Student: Which surface does this minibinder cover? The target is the NUDIX-family ADP-ribose pyrophosphatase YjhB: MSSLAVPAVSVALVRGDRILLVRRGRAPSLGLYAFPGGRVEAGETIEEAARRELLEETGLTAGELSPHREYLIAREPDGKPVDFRLQVFKGLYRDGEAEAGDDADEAGWFTLADMESLPVIASVLEVARELLTVPDADLRS

The 72-residue starting binder is: QSLEELEKEAFRLLEEFRKLRENVDKFSPEKKEEFEDYYFEILLAYHFGFHPTPELLKQFIEFLKEAIEIFR

Predicted structure:
């Protein structure tokens, strides 16, 4: 594994027919909608990073989080070398009110239909389609 | 300028920016951390953010040119 790959996480938190998104509040992704997430910092596990980013960006805590998908993001189309590894966690909303924090300028709950008119990161839309078309019971691991 | 031409320009500039990382250990600890934040955000935007519009892609290209200048 290349030491140059950046470890990253995000959290796909589902609430009924809606999923939690934040709007990026700084360049170069200014105005793009994404899951809460960021770089994994020294001294934390990937799950700890996911929970920290969720709290920092939205003020929410999650119950159970489980791995959903890992993206290995390649520098070139042929899949090498890897630029970063993104672990997407999934979970269900429990309680609390989402409030944008950190570098986000909006945090909220969106349906798939809502996303059709928003500048949503493509991989986020892919995951949202996977998660919002199944019963809540299937989102547990 | 076509979407395809903009995508090619963004790729070229991204390759230039990636080369700067080869020397990141020569930066002060503070500048290294700043570079890694730029690097993460630029890679995220490049890999996940460029379906929307030529305008967003142009903004990315301008940001990338500025980042290269900061860290060259």
């Amino acid at each position: 594994m290349s030491s140059l790959a950046v470890p990253a996480v995000s959290v796909a938190l589902v609430r009924g027919d809606r999923i939690l998104l934040v709007r990026r509040g700084r360049a170069p992704s200014l105005g793009l909608y994404a899951f809460p997430g960021g770089r994994v910092e020294a001294g934390e596990t990937i799950e700890e990073a996911a929970r920290r980013e969720l709290l920092e960006e939205t003020g929410l805590t999650a119950g159970e989080l489980s791995p959903h998908r890992e993206y290995l993001i390649a520098r070139e189309p042929d899949g090498k070398p890897v630029d970063f590894r993104l672990q997407v966690f999934k979970g269900l909303y429990r309680d609390g009110e989402a409030e944008a924090g950190d570098d986000a300028d909006e945090a909220g709950w969106f349906t798939l239909a809502d996303m059709e008119s928003l500048p949503v990161i493509a991989s986020v839309l892919e995951v949202a389609r996977e998660l919002l078309t199944v019963p809540d019971a299937d989102l547990r691991s | 300028q076509s979407l395809e031409e903009l995508e090619k320009e963004a790729f070229r500039l991204l390759e230039e920016f990636r080369k700067l990382r080869e020397n990141v250990d020569k930066f002060s600890p503070e500048k290294k951390e700043e570079f890694e934040d730029y690097y993460f955000e630029i890679l995220l935007a490049y890999h996940f953010g460029f379906h929307p519009t030529p305008e967003l892609l142009k903004q990315f290209i301008e940001f990338l040119k500025e980042a290269i200048e900061i860290f060259r």

Tutor: It covers strands bearing the target's V6, R24, R39, I73, D83 and F84, loops around P28 and R75, and the start of a helix at A122. The binder's second helix supplies most contacts. All structures and binding effects here are computed rather than measured, and may be mistaken.

Student: Does the R18D+R21I+E36D+L43I mutant lose affinity for the target?

Tutor: Yes, a large loss is predicted. No reliable pose emerges, so only the old contacts offer clues. The binder's R18 pairs with target D83, R21 hydrogen-bonds to target L4's backbone, and L43 rests on target D83 and F84. Disturbing them together may be too much.

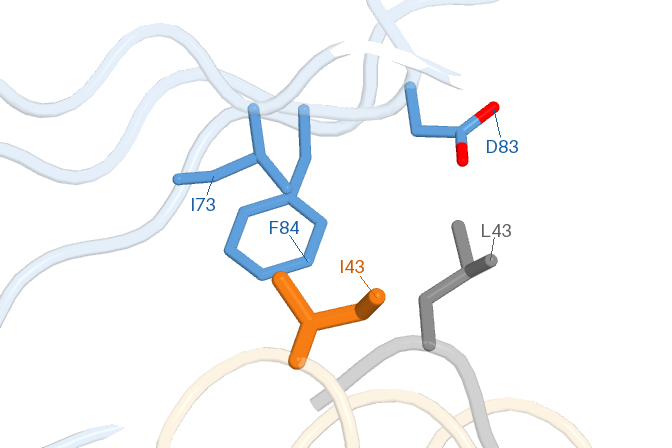
L43I overlaid on the earlier pose near target I73, D83 and F84, with the old side chain gray, the new orange and target residues blue. In every panel, a dashed line is a polar contact in that particular model; the text counts only contacts that most of the models share.

Student: Suppose F40L+L44I were introduced. What would happen to binding?

Tutor: It would likely improve, making this the best design so far. Binder L40 keeps phenylalanine's contacts with target A8, G38 and R39 and adds V6 and F84. Binder I44 settles against target F84 and I121, where leucine only grazed the surface. Both shapes seem to suit this largely nonpolar patch, though their shares are unknown.

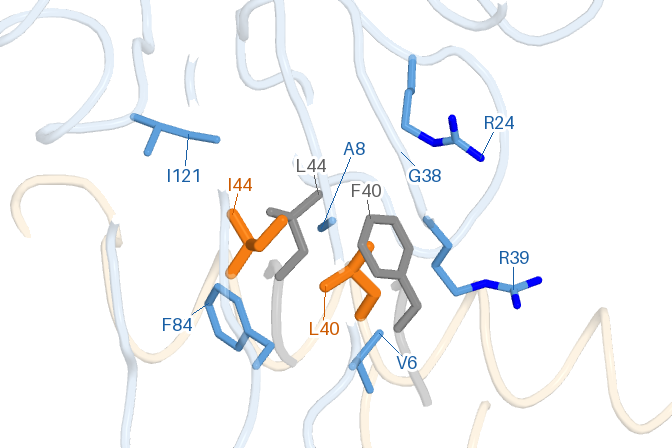
F40L+L44I with target V6, A8, R39, F84 and I121.

Student: Would adding R18K+D37N+F50H+Q59P help or hurt?

Tutor: Hurt, by prediction, and the pose shifts. Binder K18 lacks arginine's salt bridge to target D83, N37 trades a salt bridge to target R39 for a hydrogen bond, and H50 leaves target L32 for P119. Weaker charge pairing may contribute, as may proline straining the third helix.

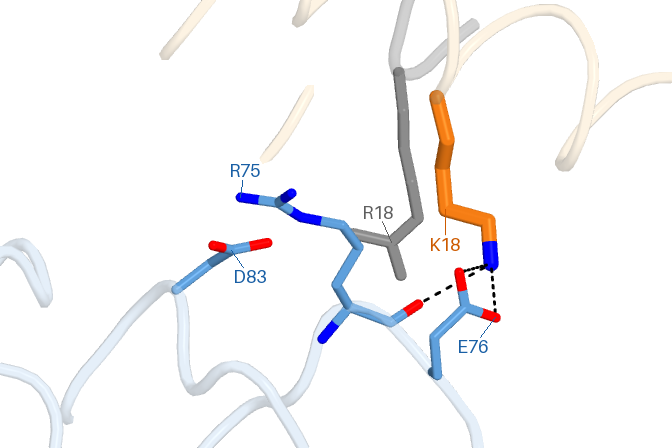
R18K near target R75, E76 and D83.

Student: True or false: L40V+I42F+F48Y+F50Y strengthens binding.

Tutor: False; predicted binding gets far weaker, with no credible docking. Valine may be too short to fill binder L40's place between target V6 and F84. Tyrosine also adds a hydroxyl where binder F48 nestles among target Y71, I73 and I121. No swap can be blamed individually.

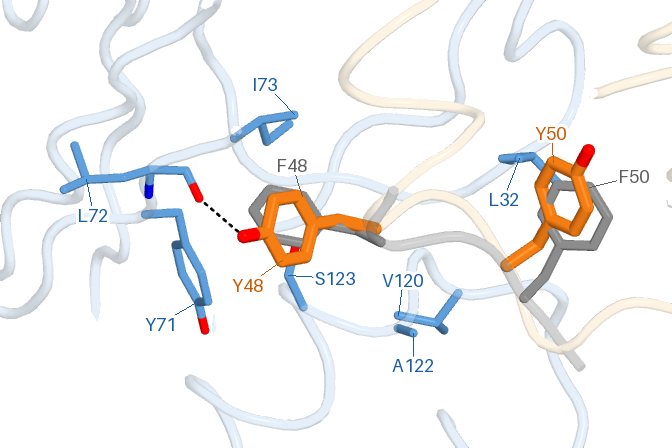
F48Y+F50Y near target L32, Y71, I73 and A122.

Student: Would L43I+I44K+G49I be a step backward?

Tutor: Yes, a long one in the predictions, which cannot place the binder with confidence. Lysine brings charge to binder I44's greasy contact with target F84 and I121. Binder G49 makes a backbone hydrogen bond with target A122, perhaps in a conformation that isoleucine resists. L43I again appears in a losing combination.

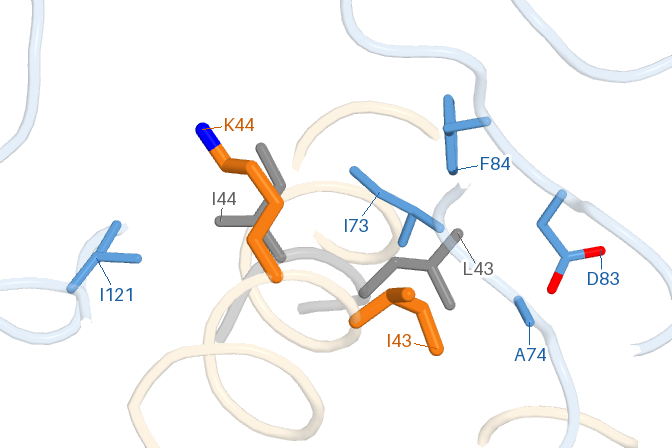
L43I+I44K near target I73, D83, F84 and I121.

Student: My colleague thinks E33K+H47K+G49I binds more poorly than the best design so far. Is that so?

Tutor: The predictions agree: much more poorly, with no dependable pose. Binder E33 forms a salt bridge with target R39, which lysine would be expected to repel. Binder H47's ring against target I73 is also removed, and the loop glycine is replaced again.

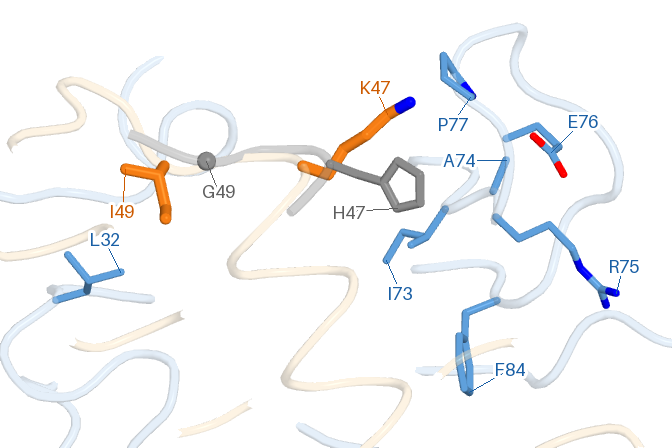
H47K+G49I near target L32, I73, A74 and R75.

Student: Does R18D+E33D+E36L+F63Y lose affinity?

Tutor: No, it gains predicted affinity and becomes the best design so far. Binder R18 sat beside the like-charged target R75; D18 forms a salt bridge with it. As the pose shifts, binder R21 takes over pairing with target D83. Binder D33 keeps the bridge to target R39, L36 lies against that arginine, and Y63 hydrogen-bonds to target P28's backbone. R18D also featured in the first mutant, so its companions evidently matter.

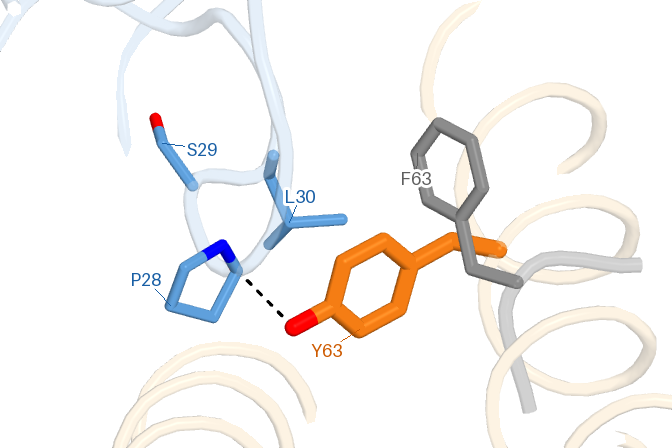
F63Y beside target P28, S29 and L30.

Student: What would happen with L56G+Q59A?

Tutor: Probably little change, so neither swap is kept. Binder position 56 loses its contact with target P119, and position 59 its hydrogen bond to target L30's backbone. Meanwhile, binder H47 and F48 gain hydrogen bonds to the target's backbone at A74 and A122. Either these compensate or the lost contacts count for little.

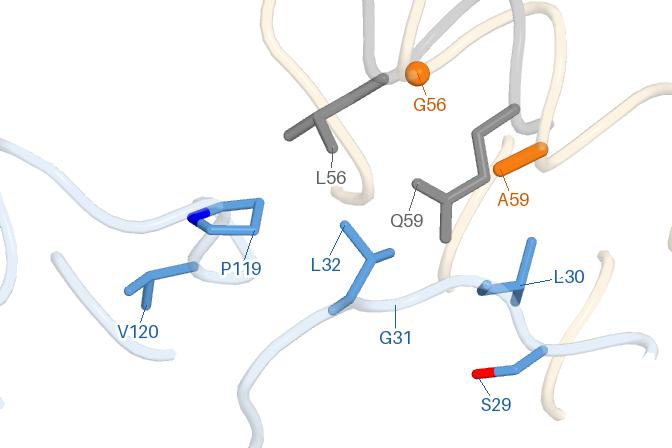
Q59A+L56G near target S29, L30, L32 and P119.

Student: Does F11I+F48L+Y63M help or hurt the interaction?

Tutor: It is predicted to hurt. Binder L48 still touches target Y71 and I73 and gains a backbone hydrogen bond with S123, but loses I121. Binder M63 cannot supply tyrosine's hydrogen bond to target P28. Those losses are plausible causes, since position 11 hardly reaches the target either way.

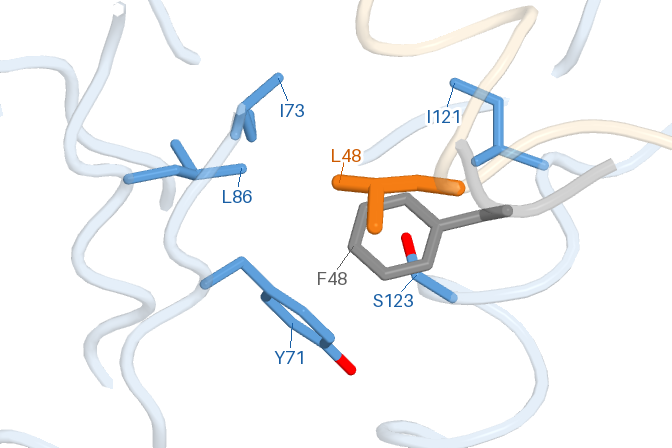
F48L among target Y71, I73, I121 and S123.

Student: True or false: F11Y+F48N+P52L strengthens binding.

Tutor: True, modelled binding improves, and this is now the best design so far. Binder N48 gives up target Y71 and I73 but retains I121 and hydrogen-bonds to A122's backbone. An amide plausibly suits the exposed backbone at the start of a helix. Binder Y11 and L52 make no lasting contact, yet may influence the shifted pose, in which binder R21 reaches target S2 and L4, and L36 reaches V6.

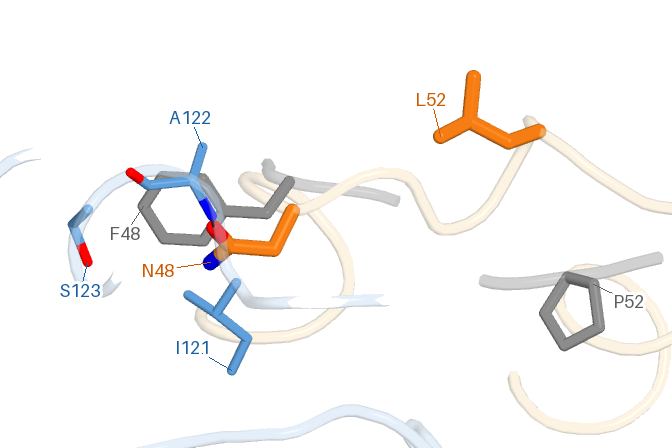
F48N+P52L near target I121, A122 and S123, with the old binder overlaid on the new pose.

Student: Would E22Y+D33P+I44A+H47N set the binder back?

Tutor: Yes, predicted binding worsens sharply. Binder P33 keeps a backbone hydrogen bond to target R39 but cannot form the salt bridge. Binder N47 loses histidine's hydrogen bond to target A74, and Y22 loses contact with target M1. Position 44 touches only lightly before and after. The pose moves too, so the damage may be spread out.

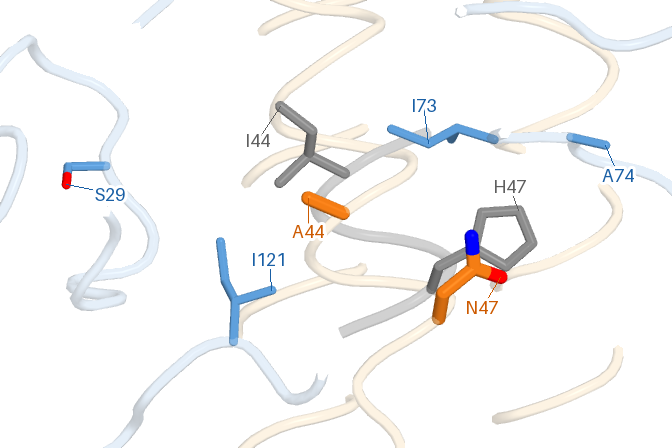
H47N+I44A near target S29, I73, A74 and I121.

Student: My colleague expects R21Y+V24I+D33K+I44L to bind more poorly. What is your view?

Tutor: Your colleague matches the prediction, and the drop is large. Binder Y21 merely touches target S2, without arginine's hydrogen bond there or its salt bridge to target D83. Binder K33 finds the target's E41 but sits close to the positive R39. The contact between binder L44 and target F84 apparently cannot compensate.

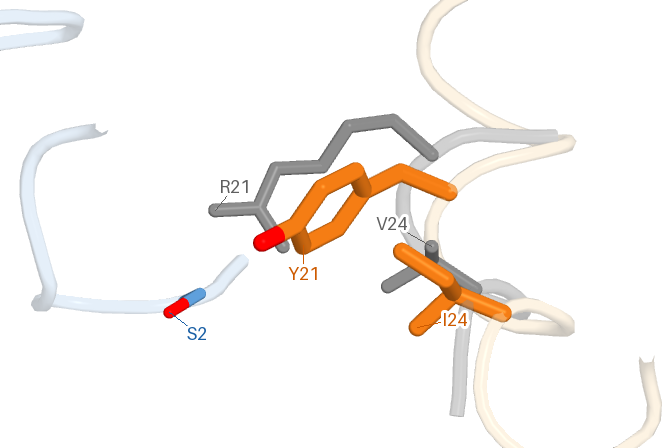
R21Y+V24I near target S2, with the old binder overlaid on the new pose.

Student: Is affinity lost with E41D+Y46R?

Tutor: Yes, heavily, in the predictions. Binder D41 preserves the contacts with target R24 and P28. Binder R46 replaces tyrosine's hydrogen bond to target R75 with one to that residue's backbone, and pairs with target E76. These local contacts don't explain the drop, though farther off, binder R21 and Y39 both let go of target L4.

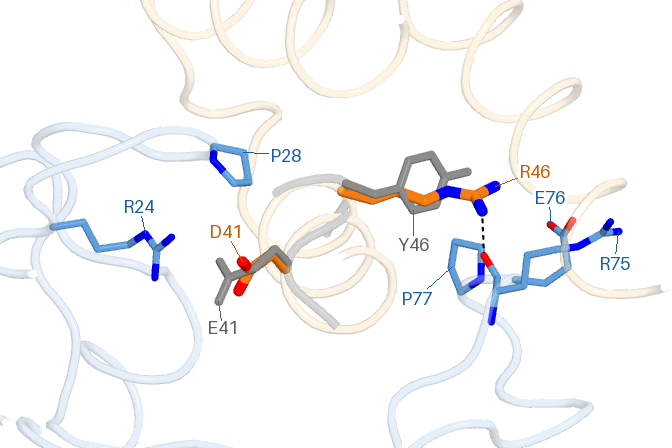
E41D+Y46R with target R24, P28, R75 and E76.

Student: Suppose Y46R came with L56G instead?

Tutor: Binding would probably weaken greatly. Binder R46 again bonds to target R75's backbone, while the pose shifts and binder R21 leaves target S2 and L4. Position 56 only brushes the target, and L56G was tolerated in an earlier pairing. Suspicion therefore falls on Y46R, perhaps for bringing positive charge near target R75, although it is never tried alone.

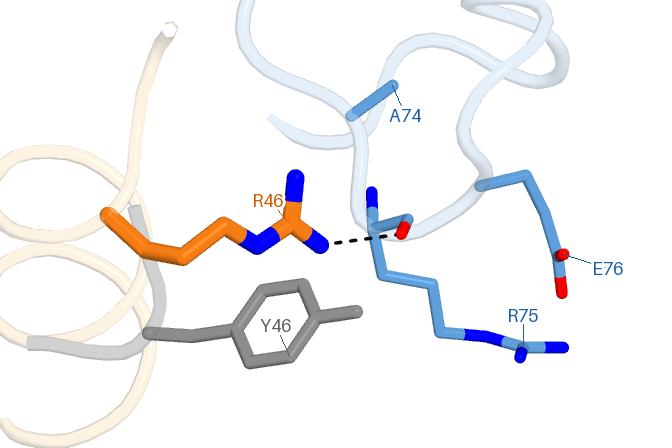
Y46R beside target A74, R75 and E76.

Student: Would D18G+N48V+Y63H help or hurt?

Tutor: Hurt badly, according to the predictions. Binder G18 forfeits the salt bridge to target R75, and glycine tends to loosen helices. In a shifted pose, binder V48 meets target Y71 and S123, abandoning I121 and the hydrogen bond to A122. Binder H63 gains a hydrogen bond to target P28, which makes it a less likely culprit.

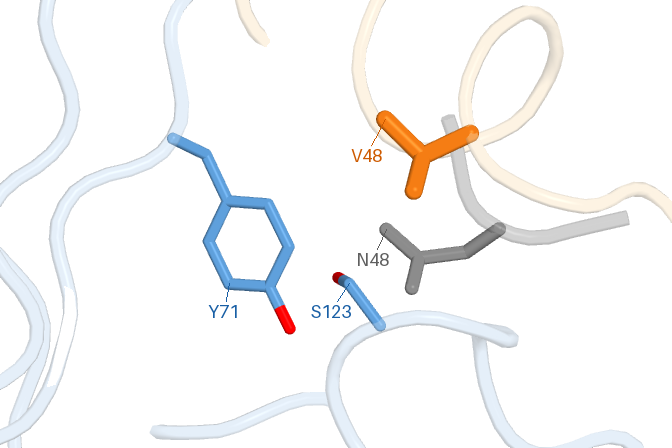
N48V near target Y71 and S123, with the old binder overlaid on the new pose.

Student: True or false: R21W+D33Y+E41W+N48S strengthens binding.

Tutor: False; it is expected to be far weaker. The aromatic rings do find surfaces: binder W21 on target P81 and V82, Y33 on R39, and W41 on R24 and P28. But the salt bridges to target D83, R39 and R24 from those positions vanish, and binder S48 lacks the hydrogen bond to target A122. Bulk seems a poor substitute for matched charges here.

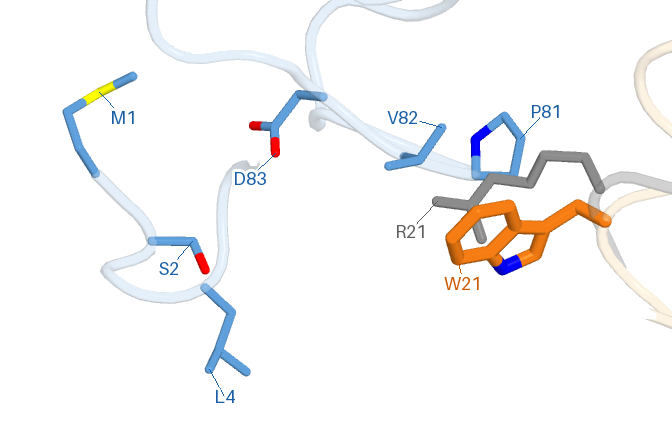
R21W near target L4, P81, V82 and D83.

Student: Which design comes out best overall?

Tutor: The one combining F40L+L44I, R18D+E33D+E36L+F63Y and F11Y+F48N+P52L. It is predicted to bind far better than the start, with a confidently modelled interface: QSLEELEKEAYRLLEEFDKLRENVDKFSPEKKDEFLDYYLEILIAYHNGFHLTPELLKQFIEYLKEAIEIFR

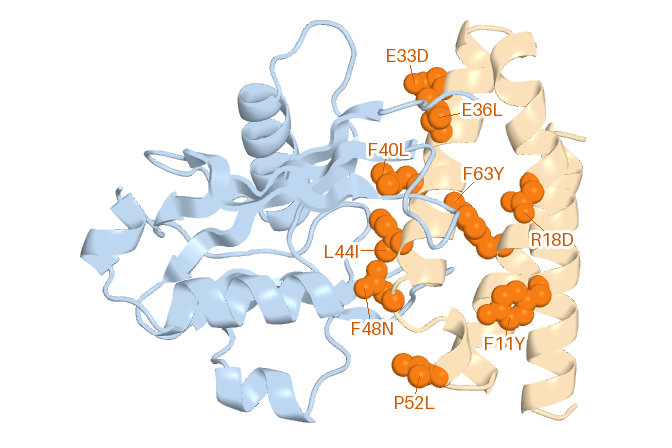
The final complex, with the target pale blue, the binder pale orange and side chains that differ from the start as orange spheres.

Student: What does this target want from a binder?

Tutor: The predictions favor a nonpolar center ringed by complementary charges. Binder L36, L40 and L43, together with Y39, cover target V6, I73, F84 and the stem of R39. Acidic side chains at binder 18, 33, 37 and 41 meet the target's arginines R75, R39 and R24, while binder R21 meets target D83 and the N-terminal segment.

At the edges, they favor hydrogen bonds from binder Y46 to target R75, H47 to A74 and N48 to A122, with an aromatic ring at binder 63 against target P28.

They disfavor designs with positive charge at binder 33, 44 or 46, aromatics replacing the salt bridges, branched valine at 40 or isoleucine at 43, or bulk replacing G49. Because these swaps all come in combinations, each warning is an inference.